A leucine near the end of the target's last helix sits at the center of this binding site, where residues from two nanobody loops meet it. The target is DNA protection during starvation protein.

Target sequence: MANRKAKAARHAAGAPPMDTGIGTKDRATIATGLSRLLADNFALYLKTHSFHWNVTGPMFSTLHLMFETQYNELWLANDLIAERIRSLGHHAPGTFAEYLKLASIRETPGRPGAEDMVRLLVEGNEAAVRTARKVFPSADAANDEPTADLLTQRMQIHEKNAWMLRSLLEA

Starting nanobody: QLQLVESGGGLVQAGGSMRLSCAASGTFIILFYGWHRQAPGKQRELVAKIALFSTSYDDSVKGRFTISRDNTKNTVYLQMNSLKVEDTAVYYCAAVSYDSGGEYYWGQGTQVTVSS

This is the structural model for those sequences.
């Protein structure tokens, strides 16, 4: 019943097959890569938000606000990435178990100090860049310019955030 | 419109001490501050820099100058001890703001004159 309902929704008389000029195999390959990026973006979002909650010490006011600016942008980006997966005709992963399996960004157990929080966020932003960069050739080869544009914007934002965070460490 | 206002400059005898202050306006997130100086006929040079977790100094001032910041007042200081005639310059405060995407902002400068 569920399989027939999903098949009917995809191929019913009132719902034509997707025909955007990107082939079925290319859409699947790109969606797989975007799912890894979504997992990394969610992992980085949670890490940044939790550091905003937990940061202590004389740098509190600076880091509390900077982390807030960054996790808010990451939150919005989660939706952009997930909706591009959906626009390609694929299910967007939405469980912690899926994210743990897909993400390249590792969780941080324990309670890092403020300086280590900054180092960990540099690492997380750079990991997200690498994931986006790995997806890009598939989008480019398929003439998926909307996905290529999204990936370029994500790489720019993450590289800038890594630079800004690193600037707190380097005198 | 991050604005930087330097104060504390003036005339001092060689071997003396002086403290410069620079107040940053508003509630901007400052990535780092720097003190630069420009002696007559010379190019402006970085003297000291303070990030959130580190400091650095030009070799000509190490051990004599100390940069510090008070994040609650958005103020940076340069304590200058054992002053030499060659420290005579206009001293400029610089800051880089996270809010402005990493752009440099400069104060108008304060004159420090070290007499022998």
């Amino acid at each position: 019943m569920a399989n027939r309902k999903a098949k009917a929704a995809r191929h019913a008389a009132g719902a034509p097959p997707m025909d955007t000029g990107i082939g079925t195999k290319d859409r699947a390959t790109i969606a797989t890569g975007l799912s890894r990026l979504l997992a990394d973006n969610f992992a980085l979002y949670l890490k940044t938000h939790s550091f905003h909650w937990n940061v202590t010490g004389p740098m509190f006011s600076t880091l509390h606000l900077m982390f807030e600016t960054q996790y808010n942008e990451l939150w919005l980006a989660n939706d952009l990435i997930a909706e591009r997966i959906r626009s390609l005709g694929h299910h967007a992963p939405g469980t912690f178990a899926e994210y743990l399996k897909l993400a390249s960004i590792r969780e941080t157990p324990g309670r890092p100090g403020a300086e280590d929080m900054v180092r960990l966020l540099v690492e997380g932003n750079e990991a997200a860049v690498r994931t986006a960069r790995k997806v890009f050739p598939s989008a480019d080869a398929a003439n998926d310019e909307p996905t290529a544009d999204l990936l370029t914007q994500r790489m720019q934002i993450h590289e800038k955030n890594a630079w800004m965070l690193r600037s707190l460490l380097e005198a | 419109q991050l604005q930087l206002v330097e104060s504390g400059g003036g005339l001092v005898q060689a071997g003396g001490s002086m403290r410069l202050s620079c107040a940053a306006s508003g509630t901007f997130i400052i990535l780092f501050y720097g003190w630069h100086r420009q002696a007559p006929g010379k190019q402006r040079e970085l003297v000291a820099k303070i990030a959130l977790f580190s400091t650095s100094y030009d070799d000509s001032v190490k051990g004599r100058f100390t940069i510090s910041r008070d994040n609650t007042k958005n103020t940076v200081y340069l304590q200058m001890n054992s002053l030499k005639v060659e420290d005579t310059a206009v001293y400029y405060c610089a800051a880089v703001s996270y809010d402005s995407g990493g752009e440099y902002y400069w104060g108008q400068g304060t004159q420090v004159t070290v007499s022998s």

Numbering runs sequentially along each chain, not by an antibody scheme. The central leucine, target L168, is contacted by binder L31 in CDR1 and by A51, L52 and F53 in CDR2. All structures and mutation effects here come from computer predictions, not measurements. Each variant is built on and compared with the baseline, the best design so far.

## Variant 1

Q: What does S56I in CDR2 do?

A: Computed binding goes down sharply. Binder S56 rests against the target's last residue, A171, and with isoleucine the complex cannot be modelled reliably. A larger, branched side chain may not fit there. The starting design remains the baseline.

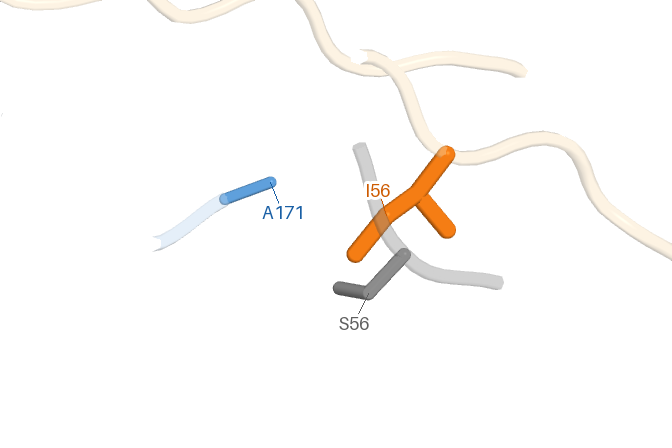
S56I beside target A171, with the old side chain in gray, the new one in orange and the target in blue. Here and below, any dashes link polar atoms that lie close in one sampled model; a bond that most other predictions lack is treated as absent in the text.

## Variant 2

Q: How does F28G in CDR1 fare?

A: It ranks about level with the baseline and is not kept. Neither residue touches the target consistently, and a new hydrogen bond from binder N71 to the backbone of target P58 brings no evident benefit.

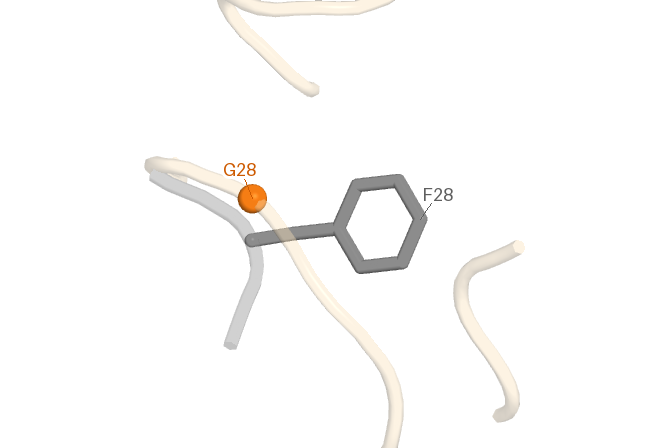
F28G, with no target residue close enough to draw.

## Variant 3

Q: What happens with F28G + Y104E, in CDR1 and CDR3?

A: The pair ranks higher and becomes the baseline. Neither position holds a target contact before or after, though binder F32 now lies against target S167. Since F28G alone is neutral, Y104E probably contributes, by itself or with the glycine. The contacts do not show how.

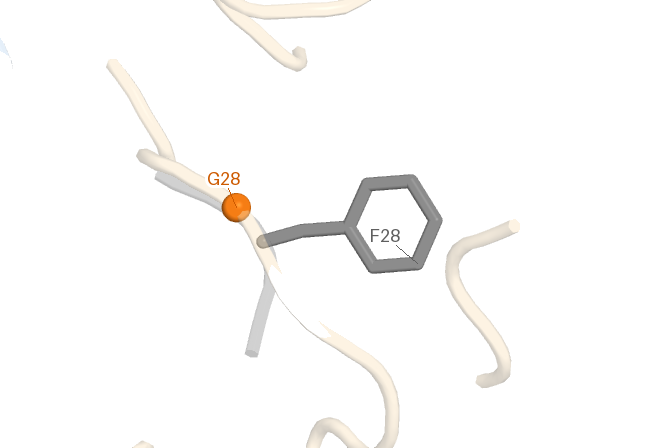
The F28G mutation of this pair, with no target residue near enough to show.

## Variant 4

Q: What is the effect of F32Y in CDR1?

A: It is predicted to strengthen binding and is carried forward. Both rings lean on target S167. The added hydroxyl may suit these polar surroundings, although no new hydrogen bond appears.

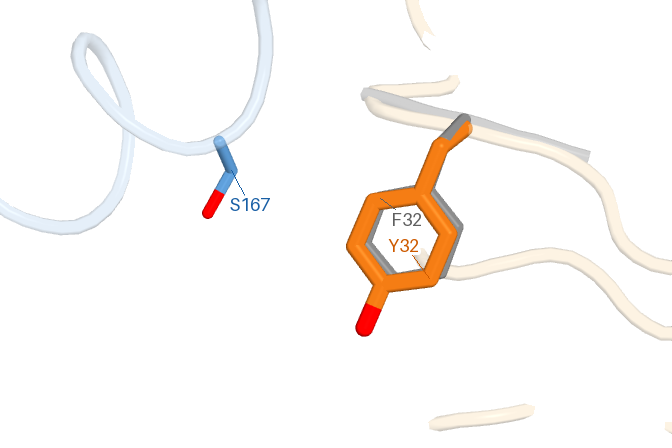
F32Y next to target S167.

## Variant 5

Q: How does F53Y in CDR2 compare?

A: Computed binding is essentially unchanged, so F53 stays. Tyrosine keeps the contacts with target M59 and E115 and trades A114 for L169. The main-chain hydrogen bond with target L168 also survives, suggesting that either ring can do the job.

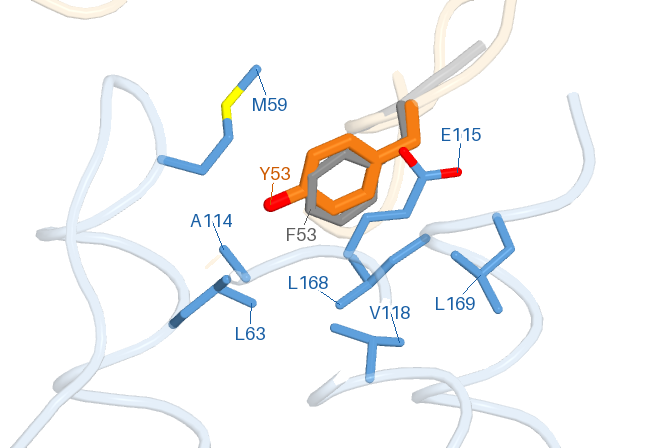
F53Y among target M59, L63, A114, E115, L168 and L169.

## Variant 6

Q: What follows from Y98R in CDR3?

A: It scores far below the baseline. Binder Y98 lies against target M66, T69 and M164 and hydrogen-bonds to Q70, whereas arginine yields no dependable binding arrangement. A flexible, charged chain is probably a poor substitute for a ring between methionines.

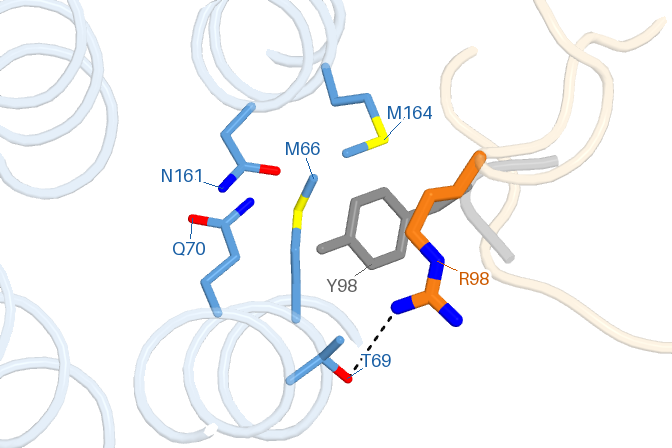
Y98R with target M66, T69, Q70 and M164.

## Variant 7

Q: Where does L52K + S54T in CDR2 rank?

A: It ranks far lower. Binder L52 nestles among target M59, T62, L63 and L168 and shares a main-chain hydrogen bond with L168, while binder S54 hydrogen-bonds to the backbone of target L169 and A171. With both mutated, the nanobody's placement is uncertain. Charge in a hydrophobic patch is a plausible cause, but neither mutation is tested alone.

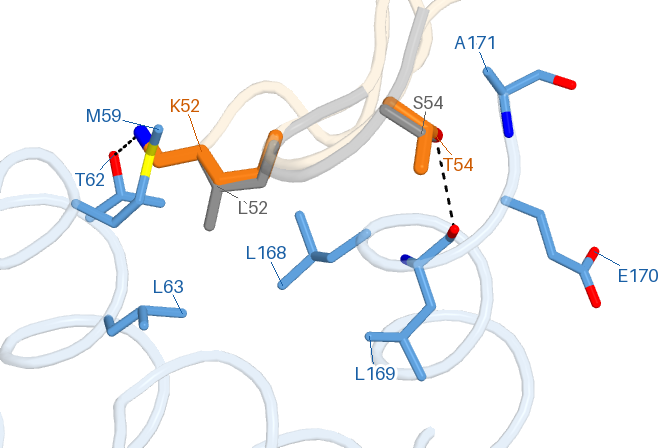
L52K + S54T with target M59, T62, L63 and L168 through A171.

## Variant 8

Q: What does L31N in CDR1 do?

A: It is predicted to weaken binding greatly. Binder L31 touches target M164 and L168, and with asparagine no convincing complex emerges. The two side chains are similar in size, so polarity is the likely problem.

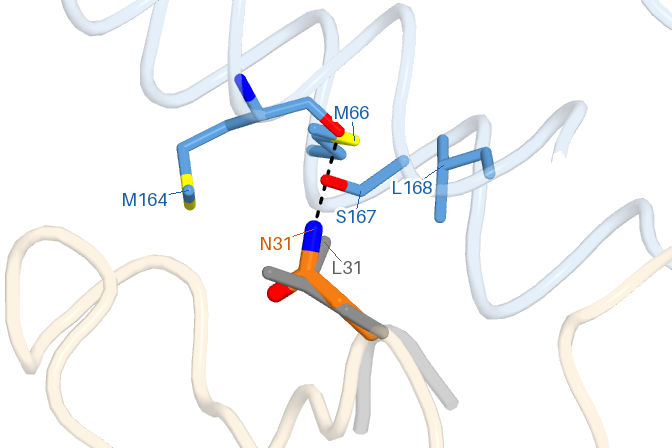
L31N near target M66, M164, S167 and L168.

## Variant 9

Q: How does Y98K in CDR3 fare?

A: Computed binding goes down steeply. The tyrosine's contacts with target M66, T69, Q70 and M164 give way to an unreliable model. Lysine repeats the arginine result, supporting the idea that a positive chain cannot stand in for this ring.

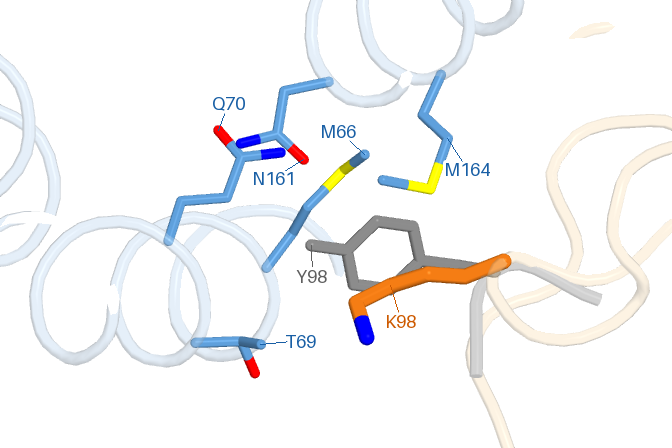
Y98K with target M66, T69, Q70 and M164.

## Variant 10

Q: What comes of G101A in CDR3?

A: It scores below the baseline. Glycine grazes target K160, W163 and M164, while alanine brushes only K160, and binder L31 loses its contact with target L168. The added methyl group may restrict the loop and shift nearby packing.

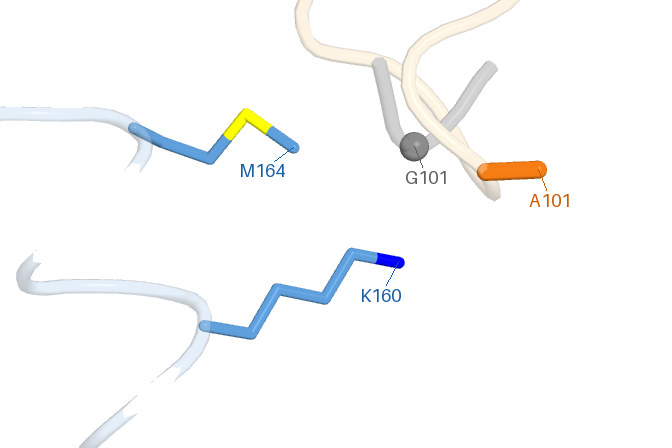
G101A beside target K160 and M164.

## Variant 11

Q: What happens with Y32Q in CDR1?

A: Computed binding goes up by a large margin, making this the baseline. Where tyrosine rests on target S167, glutamine hydrogen-bonds to the backbone of both S167 and E170. Backbone groups at a helix end often lack partners, which may explain why an amide suits this spot. Binder F53 also gains a contact with target L63, while binder S56 loses its contact with target A171, so that contact appears dispensable.

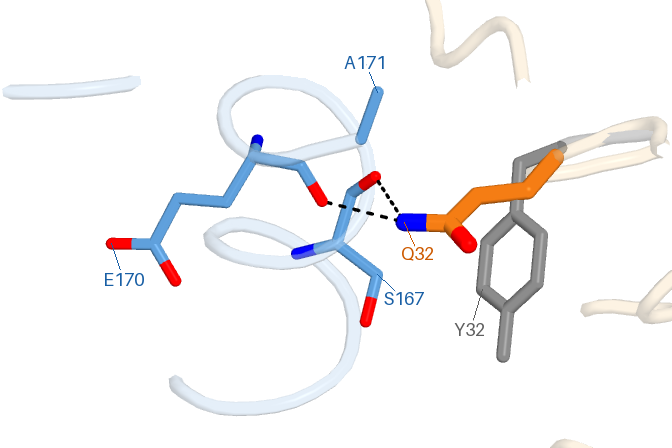
Y32Q with target S167, E170 and A171.

## Variant 12

Q: How does G28S + Q32N in CDR1 compare?

A: The pair ranks lower. Binder position 28 still has no consistent target contact, and N32 only skims target S167, without glutamine's hydrogen bonds. Asparagine, one carbon shorter, probably cannot reach, though G28S may share the blame.

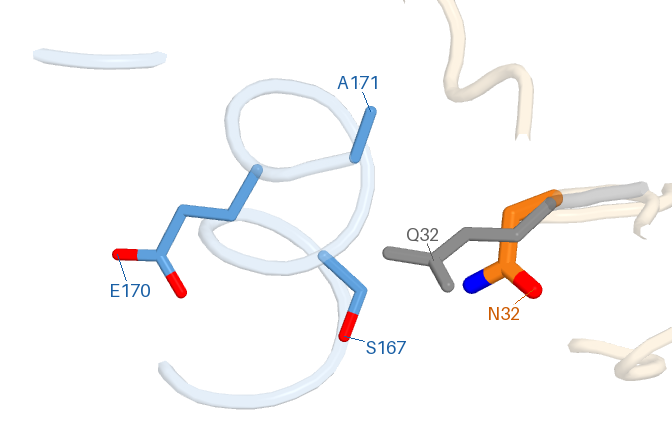
Q32N with target S167, E170 and A171.

## Variant 13

Q: What is the effect of A51V in CDR2?

A: It is predicted to weaken binding severely. Valine touches target L168 and A171 as alanine does, and binder S54 and S56 even gain packing against A171. However, binder Q32 loses its hydrogen bonds to the target backbone, and binder L31 parts from target S167. The extra bulk seems to push the target's tail out of place.

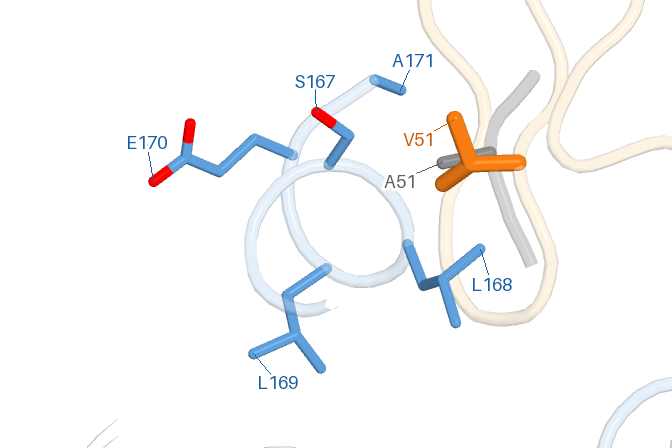
A51V beside target S167 through A171.

## Variant 14

Q: What does L31N do now that its neighbor is Q32?

A: It again scores far below the baseline. Leucine here contacts target M164, S167 and L168, and asparagine leaves the nanobody without a reliable placement. The neighboring glutamine apparently cannot make up for lost hydrophobic packing.

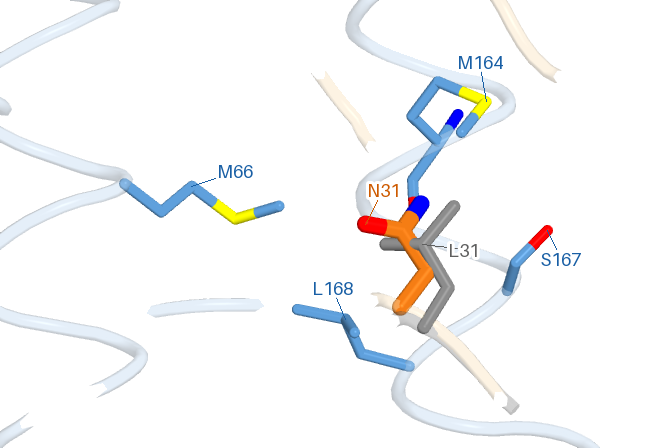
L31N with target M66, M164, S167 and L168.

## Variant 15

Q: Where does Q32K in CDR1 rank?

A: It ranks lower, so Q32 stays. Lysine keeps the hydrogen bond to the backbone of target E170 but merely rests against S167. Its amine only donates hydrogen bonds and has a different reach, so it may match this backbone less well than the amide.

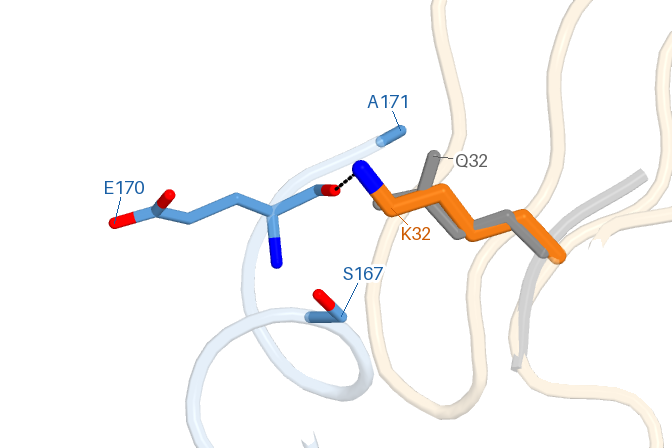
Q32K with target S167, E170 and A171.

## Variant 16

Q: What comes of L31F + Y98F, in CDR1 and CDR3?

A: Computed binding goes down heavily. In the baseline, binder L31 and Y98 both touch target M164, and the double mutant gives no trustworthy complex. F31 may crowd the space by target S167 and L168, and F98 lacks the hydroxyl that bonds to target Q70. The two effects cannot be separated.

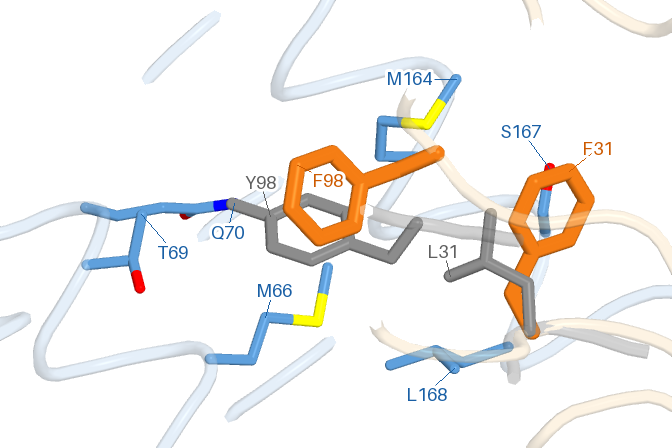
L31F + Y98F laid onto the baseline's pose, with target M66, T69, Q70, M164, S167 and L168.

## What the predictions favor

The best design overall is variant 11, which carries F28G + F32Q + Y104E relative to the start. It ranks far higher than the starting nanobody, and its interface is predicted with confidence.

Final sequence: QLQLVESGGGLVQAGGSMRLSCAASGTGIILQYGWHRQAPGKQRELVAKIALFSTSYDDSVKGRFTISRDNTKNTVYLQMNSLKVEDTAVYYCAAVSYDSGGEEYWGQGTQVTVSS

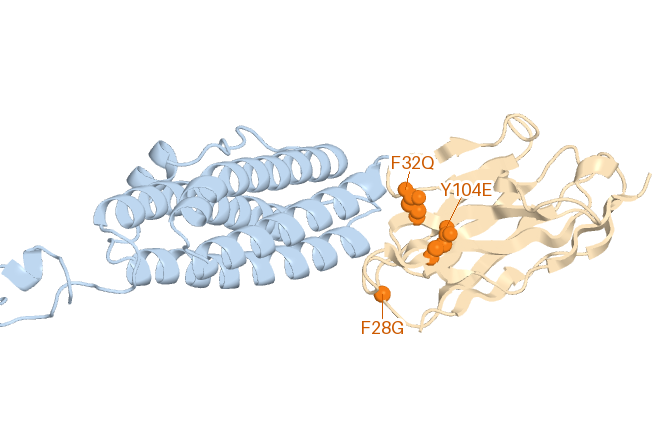
The final complex, with the target in pale blue, the binder in pale orange and side chains that differ from the start as orange spheres.

The predictions favor hydrophobic side chains over the target's methionines and leucines. Binder L31 and L52 flank target L168, either phenylalanine or tyrosine at binder position 53 covers target M59, and binder Y98 bridges target M66 and M164 while hydrogen-bonding to Q70. Binder I29 and K49 also make contacts but are untested.

At the target's tail, the predictions favor hydrogen bonds to the backbone. Glutamine is the best residue tried at binder position 32, and S54 supplies further bonds. Small residues are preferred at binder positions 51, 56 and 101, and G28 and E104 are favored together for reasons the contacts leave unclear.

The changes to avoid are asparagine at 31, positive charge at 98, lysine in place of Q32, and added bulk at A51, S56 or G101. The pairs L52K + S54T, G28S + Q32N and L31F + Y98F are also predicted to weaken binding.